# Fitting a helical minibinder to a MoaD/ThiS family protein

The site on this bacterial MoaD/ThiS family protein posed a mixed chemical problem. Its strands displayed hydrophobic side chains, while the neighbouring loops and glycine-ended tail exposed polar groups, many of them on the backbone. A binder had to cover the greasy surface without stranding those groups away from water.

Target sequence: MVTIVCKMSALGTVALELKKPEKLSRVQQLLAEKTGEPLGDVIVIRNGNVLGPEELISPADELVFFPAIAGG

Starting binder, 93 residues: SINELKKVKKEVANFLENGDLDDEEEKKRIIRKLIKALRDFLRKNEGEEFKEIRRKFRESVREYEEGKEDLLIIILKLFTLLLKILEIAEANN

Backbone model:
């Protein structure tokens, strides 16, 4: 189970089942499908590193999501 | 410099993930680091590709100075700009 902590969001902590490693972009898509909420741009952090969309997410990863706020 | 922005990126990412997000003084310290690194970079990089980033940076600094916005929101605005700068710099290589 991938654990996703959605900071500043009513979603809170969401768990996703992955059977194999998936790209972050795919994990974001799965999260949107599970929650029924389209996600805007997010900043994704794992172990002190900001992740890009091509990074592989392992089935046991813990991710922290923050909204990317474009100001203006 | 790009190297300074990368150092601040790592520090802010660690704060967002592991820090006490209710610590107002630590949030102010993070904001000042973001402002310094962003201002130093933008003064040296006047290209058109940074025009909107510069405008949003000035607005976020104003919001911080006037006390009109939640400090975590200001951090996220500034951090988003920092991440966009690094994305642009990588694309230009």
């Amino acid at each position: 189970m991938v654990t996703i902590v959605c900071k500043m969001s009513a979603l809170g902590t969401v768990a996703l089942e992955l059977k194999k490693p998936e790209k972050l972009s795919r994990v974001q898509q799965l999260l949107a499908e599970k929650t029924g909420e389209p996600l805007g741009d997010v900043i994704v952090i794992r172990n002190g590193n900001v992740l890009g969309p091509e990074e592989l997410i392992s089935p046991a990863d813990e991710l922290v999501f923050f909204p990317a706020i474009a100001g203006g | 410099s790009i190297n300074e922005l990368k150092k601040v990126k790592k520090e802010v990412a660690n704060f967002l993930e592991n820090g006490d997000l209710d610590d107002e003084e630590e949030k102010k310290r993070i904001i000042r680091k973001l402002i310094k690194a962003l201002r130093d970079f933008l003064r040296k990089n006047e290209g058109e590709e940074f025009k909107e980033i510069r405008r949003k940076f000035r607005e976020s600094v104003r919001e911080y100075e006037e006390g009109k916005e939640d400090l975590l929101i200001i951090i996220l605005k500034l951090f988003t700009l920092l991440l966009k700068i690094l994305e642009i710099a990588e694309a230009n290589n």

All structures here were computed, and all effects on binding were predicted from those structures rather than measured. Each mutant was made from the best design so far, called the parent, and compared with it.

## 1. L16Y, I73F, K77Y and T80W

In the parent, Leu16 touched target Ile45 and Phe66, Ile73 touched target Met8 and Ile69, and Lys77 touched target Ile69 and Gly71. Binder Thr80 hydrogen-bonded to the backbone of target Ile69. When all four became aromatic, predicted binding dropped sharply. The mutant could not be placed reliably on the target. Crowding was plausible, but no single swap could be blamed.

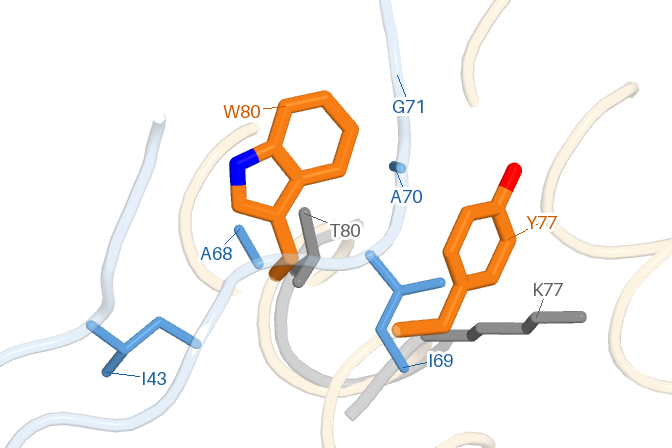
T80W and K77Y, with old side chains in gray, new ones in orange, and target residues including Ile43, Ile69 and Gly71 in blue. Throughout, dashed lines are the polar contacts of just the one model drawn; the description keeps to bonds found in a majority of the models.

## 2. L16F

This swap changed only binder Leu16, which lay against target Ile45 and Phe66. Our model suggested that it greatly hindered recognition, and no dependable binding arrangement emerged. Since phenylalanine is also hydrophobic, its size or shape was the likely trouble.

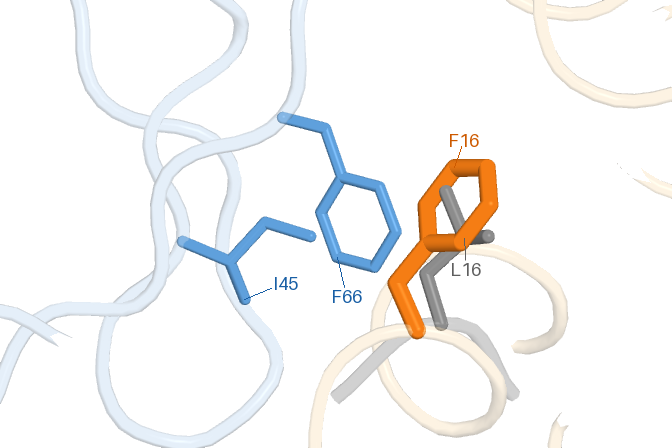
L16F beside target Ile45 and Phe66.

## 3. K10N, L16S, F79V and T80Y

Binder Leu16 and Thr80 changed along with Lys10, which hydrogen-bonded to target Asn49, and Phe79, which covered target Ile43 and Val50. The model suggested that these swaps left affinity far lower than before. The mutant's position was uncertain, so lost hydrophobic cover and lost hydrogen bonds remained only possible causes.

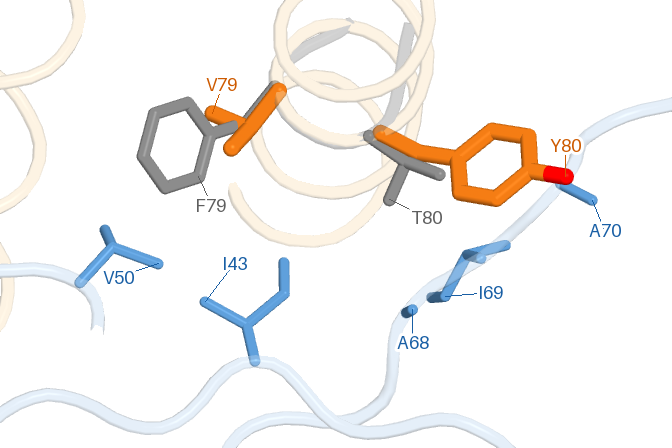
T80Y and F79V, overlaid on the parent's pose, near target Ile43, Val50 and Ile69.

## 4. L16V

Here a smaller residue replaced the binder leucine that met target Ile45 and Phe66. Binding was predicted to be much weaker than the parent's, again without a trustworthy placement. Valine may have been too short, and its β-branching suits helices poorly. Together with L16F, this implied a need for leucine's particular shape.

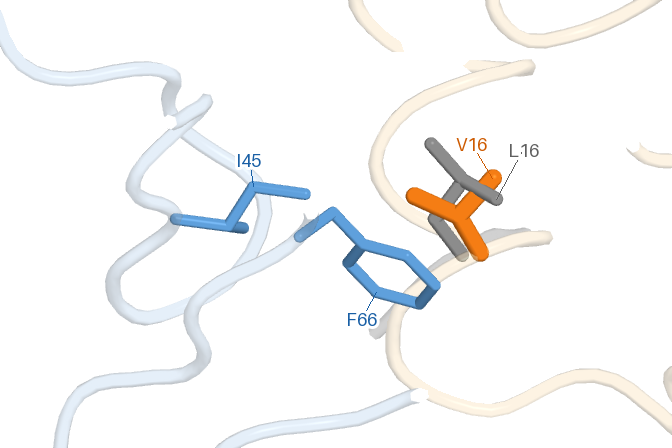
L16V beside target Ile45 and Phe66.

## 5. N14Q, K56N, E59K and K84R

Binder Lys56 touched target Gly71, and binder Glu59 grazed target Gly72. The binder's Asn14 and Lys84 had no consistent partners. The model indicated improved binding, and this mutant became the parent.

Asn56 kept the contact with target Gly71, although binder Lys77 lost its own. Lys59 settled against target Gly72, Gln14 brushed target Gly48, and Arg84 stayed unengaged. Because Gly72 ends the target chain, replacing a nearby negative charge with a positive one may have suited its carboxylate. No mutant isolated that swap, however, so the gain belonged to the set.

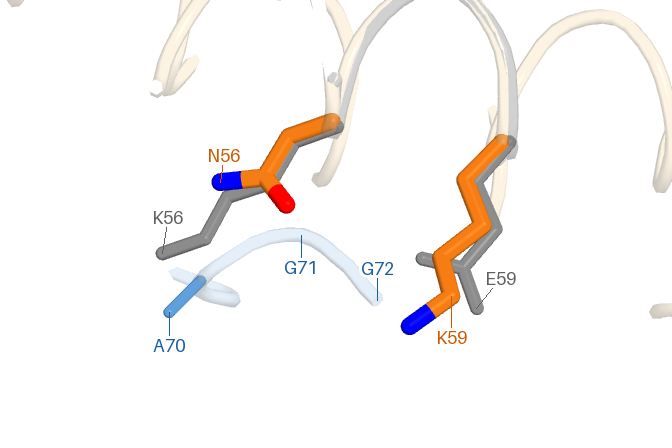
K56N and E59K near target Ala70, Gly71 and Gly72.

## 6. E24P

Binder Glu24, in helix 2, made no lasting contact with the target. With proline there, predicted binding held steady, and the swap was not kept. Proline made no contact either, and was probably tolerated because it sat near the start of the helix.

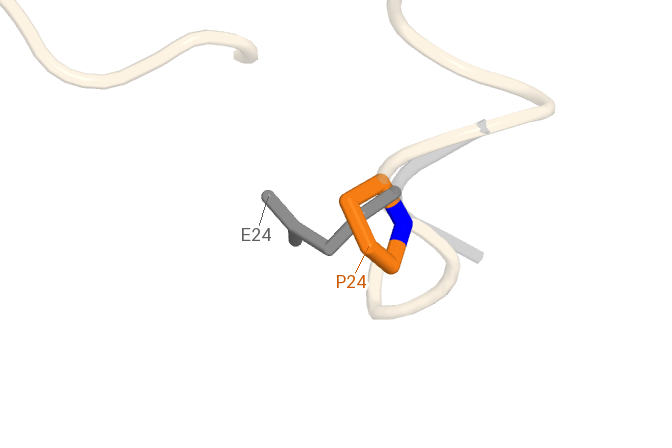
E24P, with no target residue close enough to draw.

## 7. K77Y

Binder Lys77, in helix 4, rested on target Ile69. Our model suggested that tyrosine hindered recognition. The ring kept that contact and reached target Ala70, but binder Asn56 lost target Gly71. The ring may have displaced the target's tail, gaining one contact at another's expense.

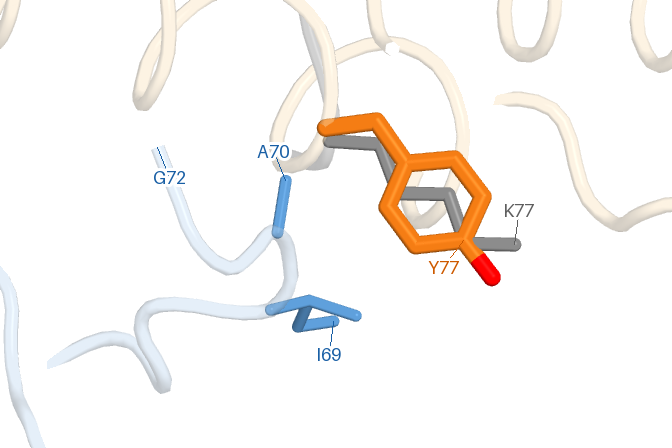
K77Y near target Ile69, Ala70 and Gly72.

## 8. N56Q

Binder Asn56, in helix 3, lay against target Gly71. The model suggested that glutamine left affinity about where it was, so asparagine stayed. The longer amide reached the same glycine, implying some freedom in side-chain length.

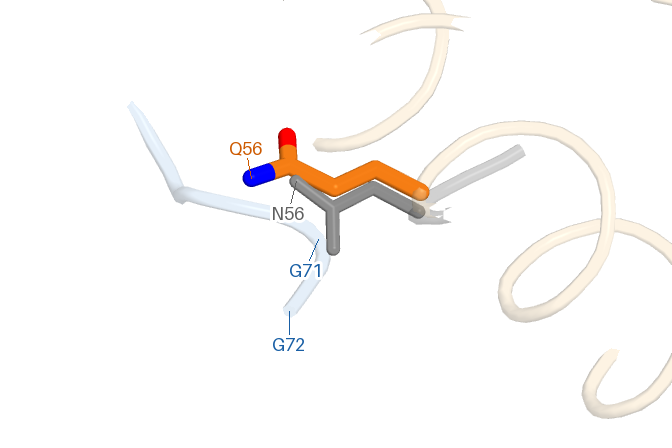
N56Q beside target Gly71 and Gly72.

## 9. T80I

Binder Thr80 both touched target Ile69 and hydrogen-bonded to its backbone. With isoleucine, predicted binding was greatly weakened relative to the parent. The new side chain touched target Ile43, Ala68 and Ile69, but the hydrogen bond was gone, and binder Leu76 lost target Pro67. Wider hydrophobic contact apparently could not pay for leaving a backbone group without its partner.

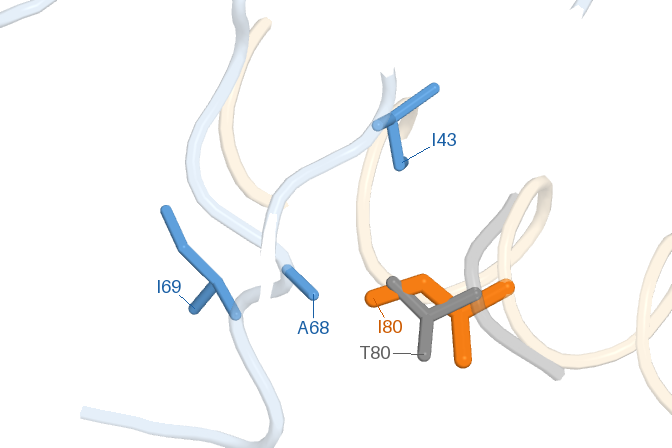
T80I among target Ile43, Ala68 and Ile69.

## 10. K10R, E17Q, L76M and F79I

Binder Lys10 and Glu17 hydrogen-bonded to the target loop from Asn47 to Asn49. Binder Leu76 nestled among target Met8, Phe66, Pro67 and Ile69, while binder Phe79 covered target Ile43 and Val50. For these swaps, the model indicated impaired binding.

Arg10 and Ile79 made only glancing contacts. Gln17 kept the bond to target Gly48 and reached target Val64 but lost target Asn47, and Met76 lost target Pro67. Either the looser loop or the thinner packing could have been responsible.

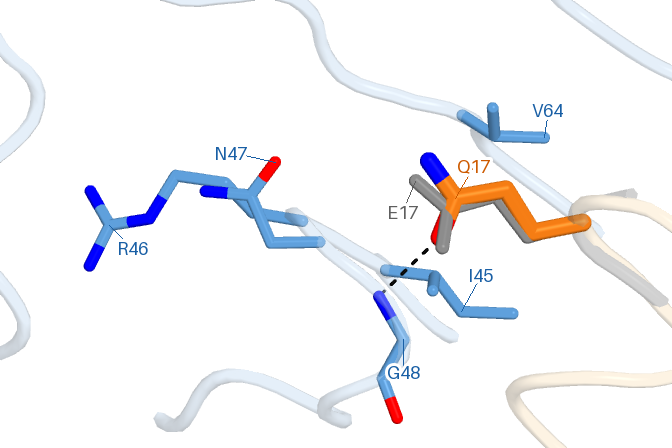
E17Q near target Ile45, Asn47, Gly48 and Val64.

## 11. A13F, L16Y, K59R and L76F

Binder Ala13 and Leu16 shared target Ile45, binder Lys59 met target Gly72, and binder Leu76 occupied the patch around target Phe66. When all four were enlarged, predicted binding dropped steeply. No reliable complex emerged, perhaps because three new rings overfilled the interface.

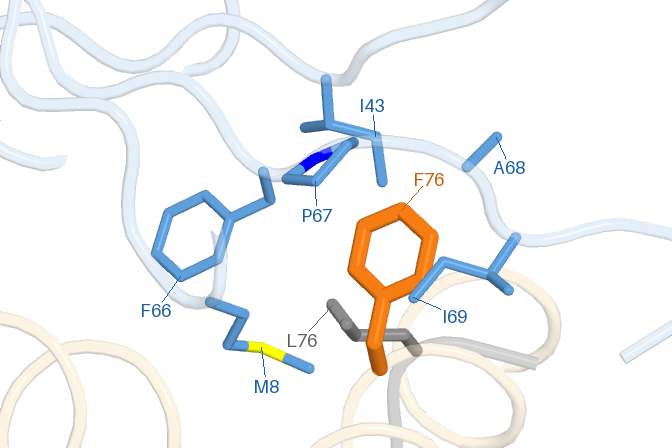
L76F near target Met8, Phe66, Pro67 and Ile69.

## 12. L16E, L21Q, L76F and L83F

Binder Leu16, Leu21 and Leu76 all met target Phe66, while binder Leu83 touched target Ile43 and Val50. Our model suggested that these swaps severely hindered recognition, and it could not settle on a placement. Putting charged and polar groups against a hydrophobic surface was one likely cost.

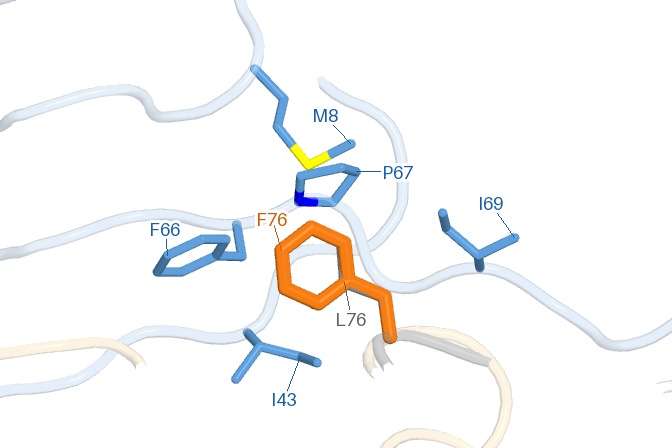
L76F, overlaid on the parent's pose, near target Met8, Phe66 and Ile69.

## 13. K9Y, L72R, L76K and K77N

Binder Lys9 touched target Val50, and the binder's Leu72, Leu76 and Lys77 lined the patch containing target Met8 and Ile69. The model suggested that the swaps left affinity far lower than before.

Tyr9 gained a hydrogen bond to the backbone of target Val50, and Arg72 still reached target Met8. However, Lys76 lost target Met8 and Ile69, Asn77 disengaged, and binder Lys10 and Ala13 lost target Gly48 and Ile45, respectively. Positive charge in the hydrophobic patch may have outweighed any gain.

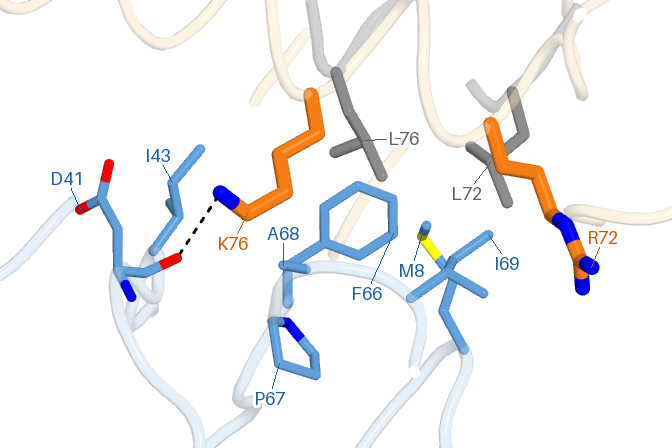
L76K and L72R near target Met8, Asp41, Phe66 and Ile69.

## 14. L16F

This swap recurred in the newer parent, where Leu16 still met target Ile45 and Phe66. Binding was again predicted to be much weaker. This time the ring was modelled against both residues, so the contacts alone did not explain the loss. A poorer steric fit remained plausible.

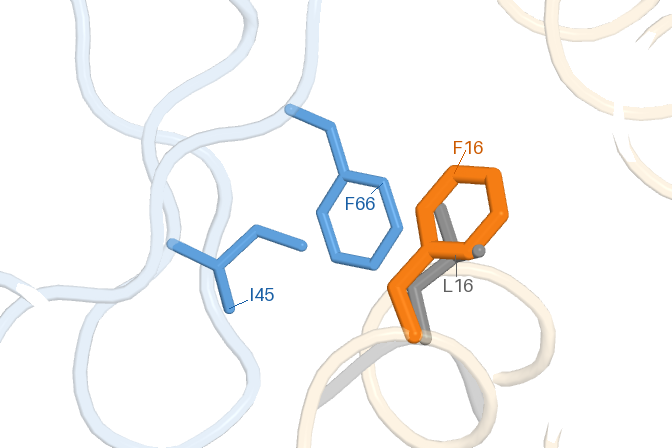
L16F with target Ile45 and Phe66.

## 15. E25R

Binder Glu25, in helix 2, had no regular target partner. The model indicated essentially unaltered binding, and the swap was not kept. Arginine also stayed clear of the target, probably too far away for the charge reversal to matter.

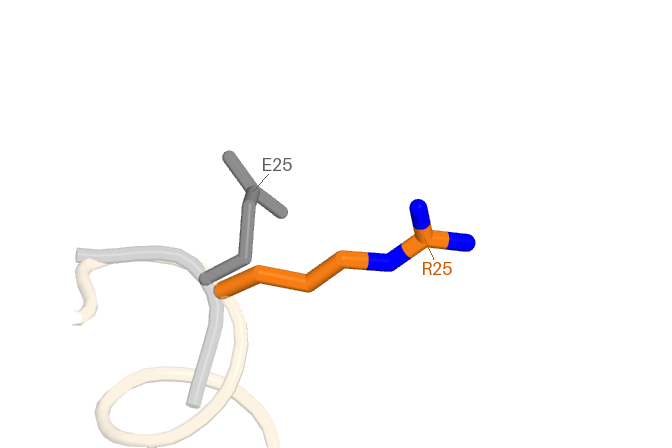
E25R, with no target residue near enough to show.

## 16. K9T

Binder Lys9, in helix 1, leaned on target Val50. With threonine there, predicted binding rose, and this mutant became the parent. Thr9 only skimmed that valine, so the contacts did not explain the gain. Removing a flexible, charged side chain from a hydrophobic edge may have helped.

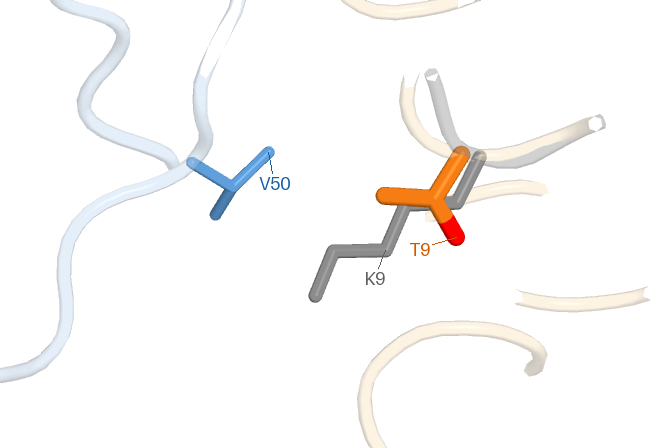
K9T beside target Val50.

## 17. F79M

Binder Phe79 spanned target Ile43 and Val50. Our model suggested that methionine had little effect on recognition, so phenylalanine stayed. Met79 retained only target Ile43, which implied that neither the ring nor its reach to the valine was essential.

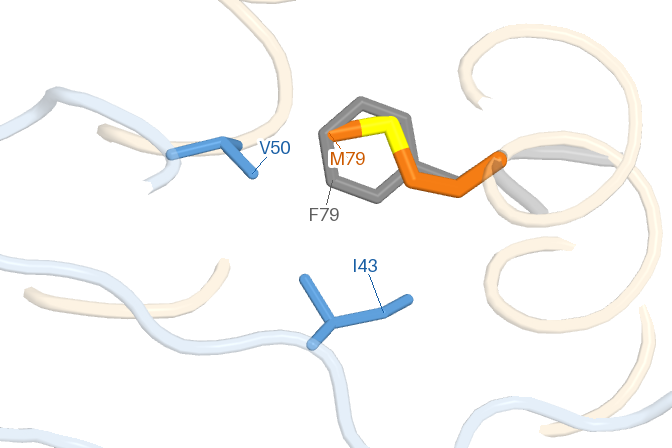
F79M beside target Ile43 and Val50.

## 18. L21V, L72I, K77E and F79Y

Binder Leu21, Leu72 and Lys77 touched target Phe66, Met8 and Ile69, respectively, and binder Phe79 covered target Ile43 and Val50. The model suggested that these swaps left affinity much lower.

Val21 no longer reached the target, while the other three kept their partners. Binder Thr80 gained target Ala68, and binder Lys10 lost its packing against target Gly48. Uncovering target Phe66, or bringing negative charge toward the target's terminus, might have hurt, but the effects were not separated.

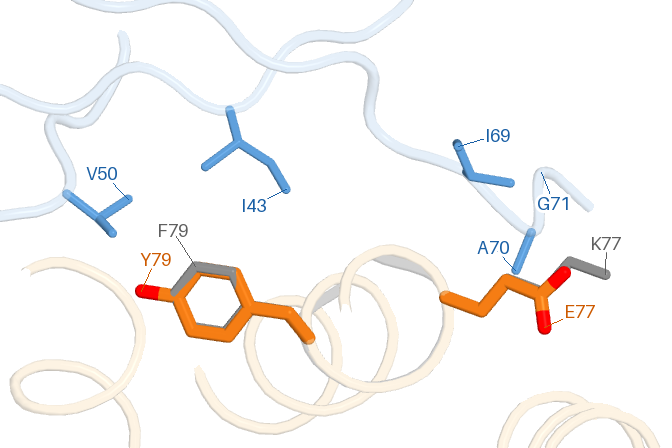
K77E and F79Y near target Ile43, Val50, Ile69 and Gly71.

## What this target wanted

The design with the best predicted binding was mutant 16, which carried K9T, N14Q, K56N, E59K and K84R. Its interface was modelled with confidence and included a hydrogen bond from binder Lys59 to the backbone of target Gly72.

Final binder: SINELKKVTKEVAQFLENGDLDDEEEKKRIIRKLIKALRDFLRKNEGEEFKEIRRNFRKSVREYEEGKEDLLIIILKLFTLLLRILEIAEANN

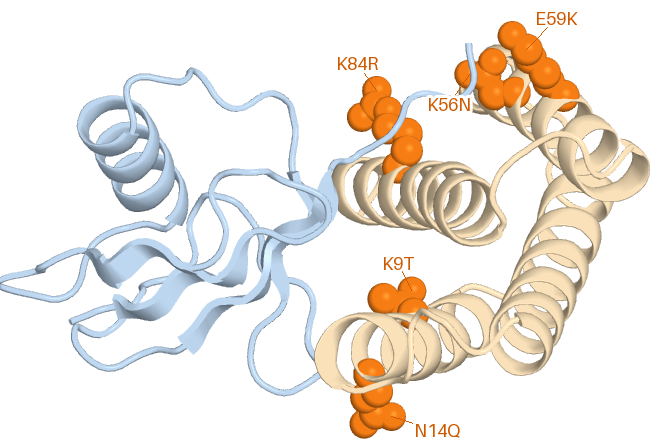
The whole final complex, with the target in pale blue, the binder in pale orange, and side chains that differ from the start as orange spheres.

The predictions favored a closely fitted hydrophobic face on binder helices 1 and 4. The clearest preference was for Leu16 against target Ile45 and Phe66, where both larger and smaller replacements were costly. Binder Ala13, Leu21, Leu72, Ile73, Leu76 and Leu83 completed the nonpolar cover, though they were changed only in combinations. Position 79 accepted phenylalanine or methionine.

Around that face, the predictions favored polar partners for the target's backbone, most clearly binder Thr80 at target Ile69. With less direct support, they favored binder Lys10 and Glu17 at the target's Asn47 to Asn49 loop, and an amide at binder position 56 with Lys59 beside the target's tail. Threonine was preferred to lysine at binder position 9. They disfavored tyrosine at 77, loss of the Thr80 hydrogen bond, and combinations that put extra rings or charges into the hydrophobic centre.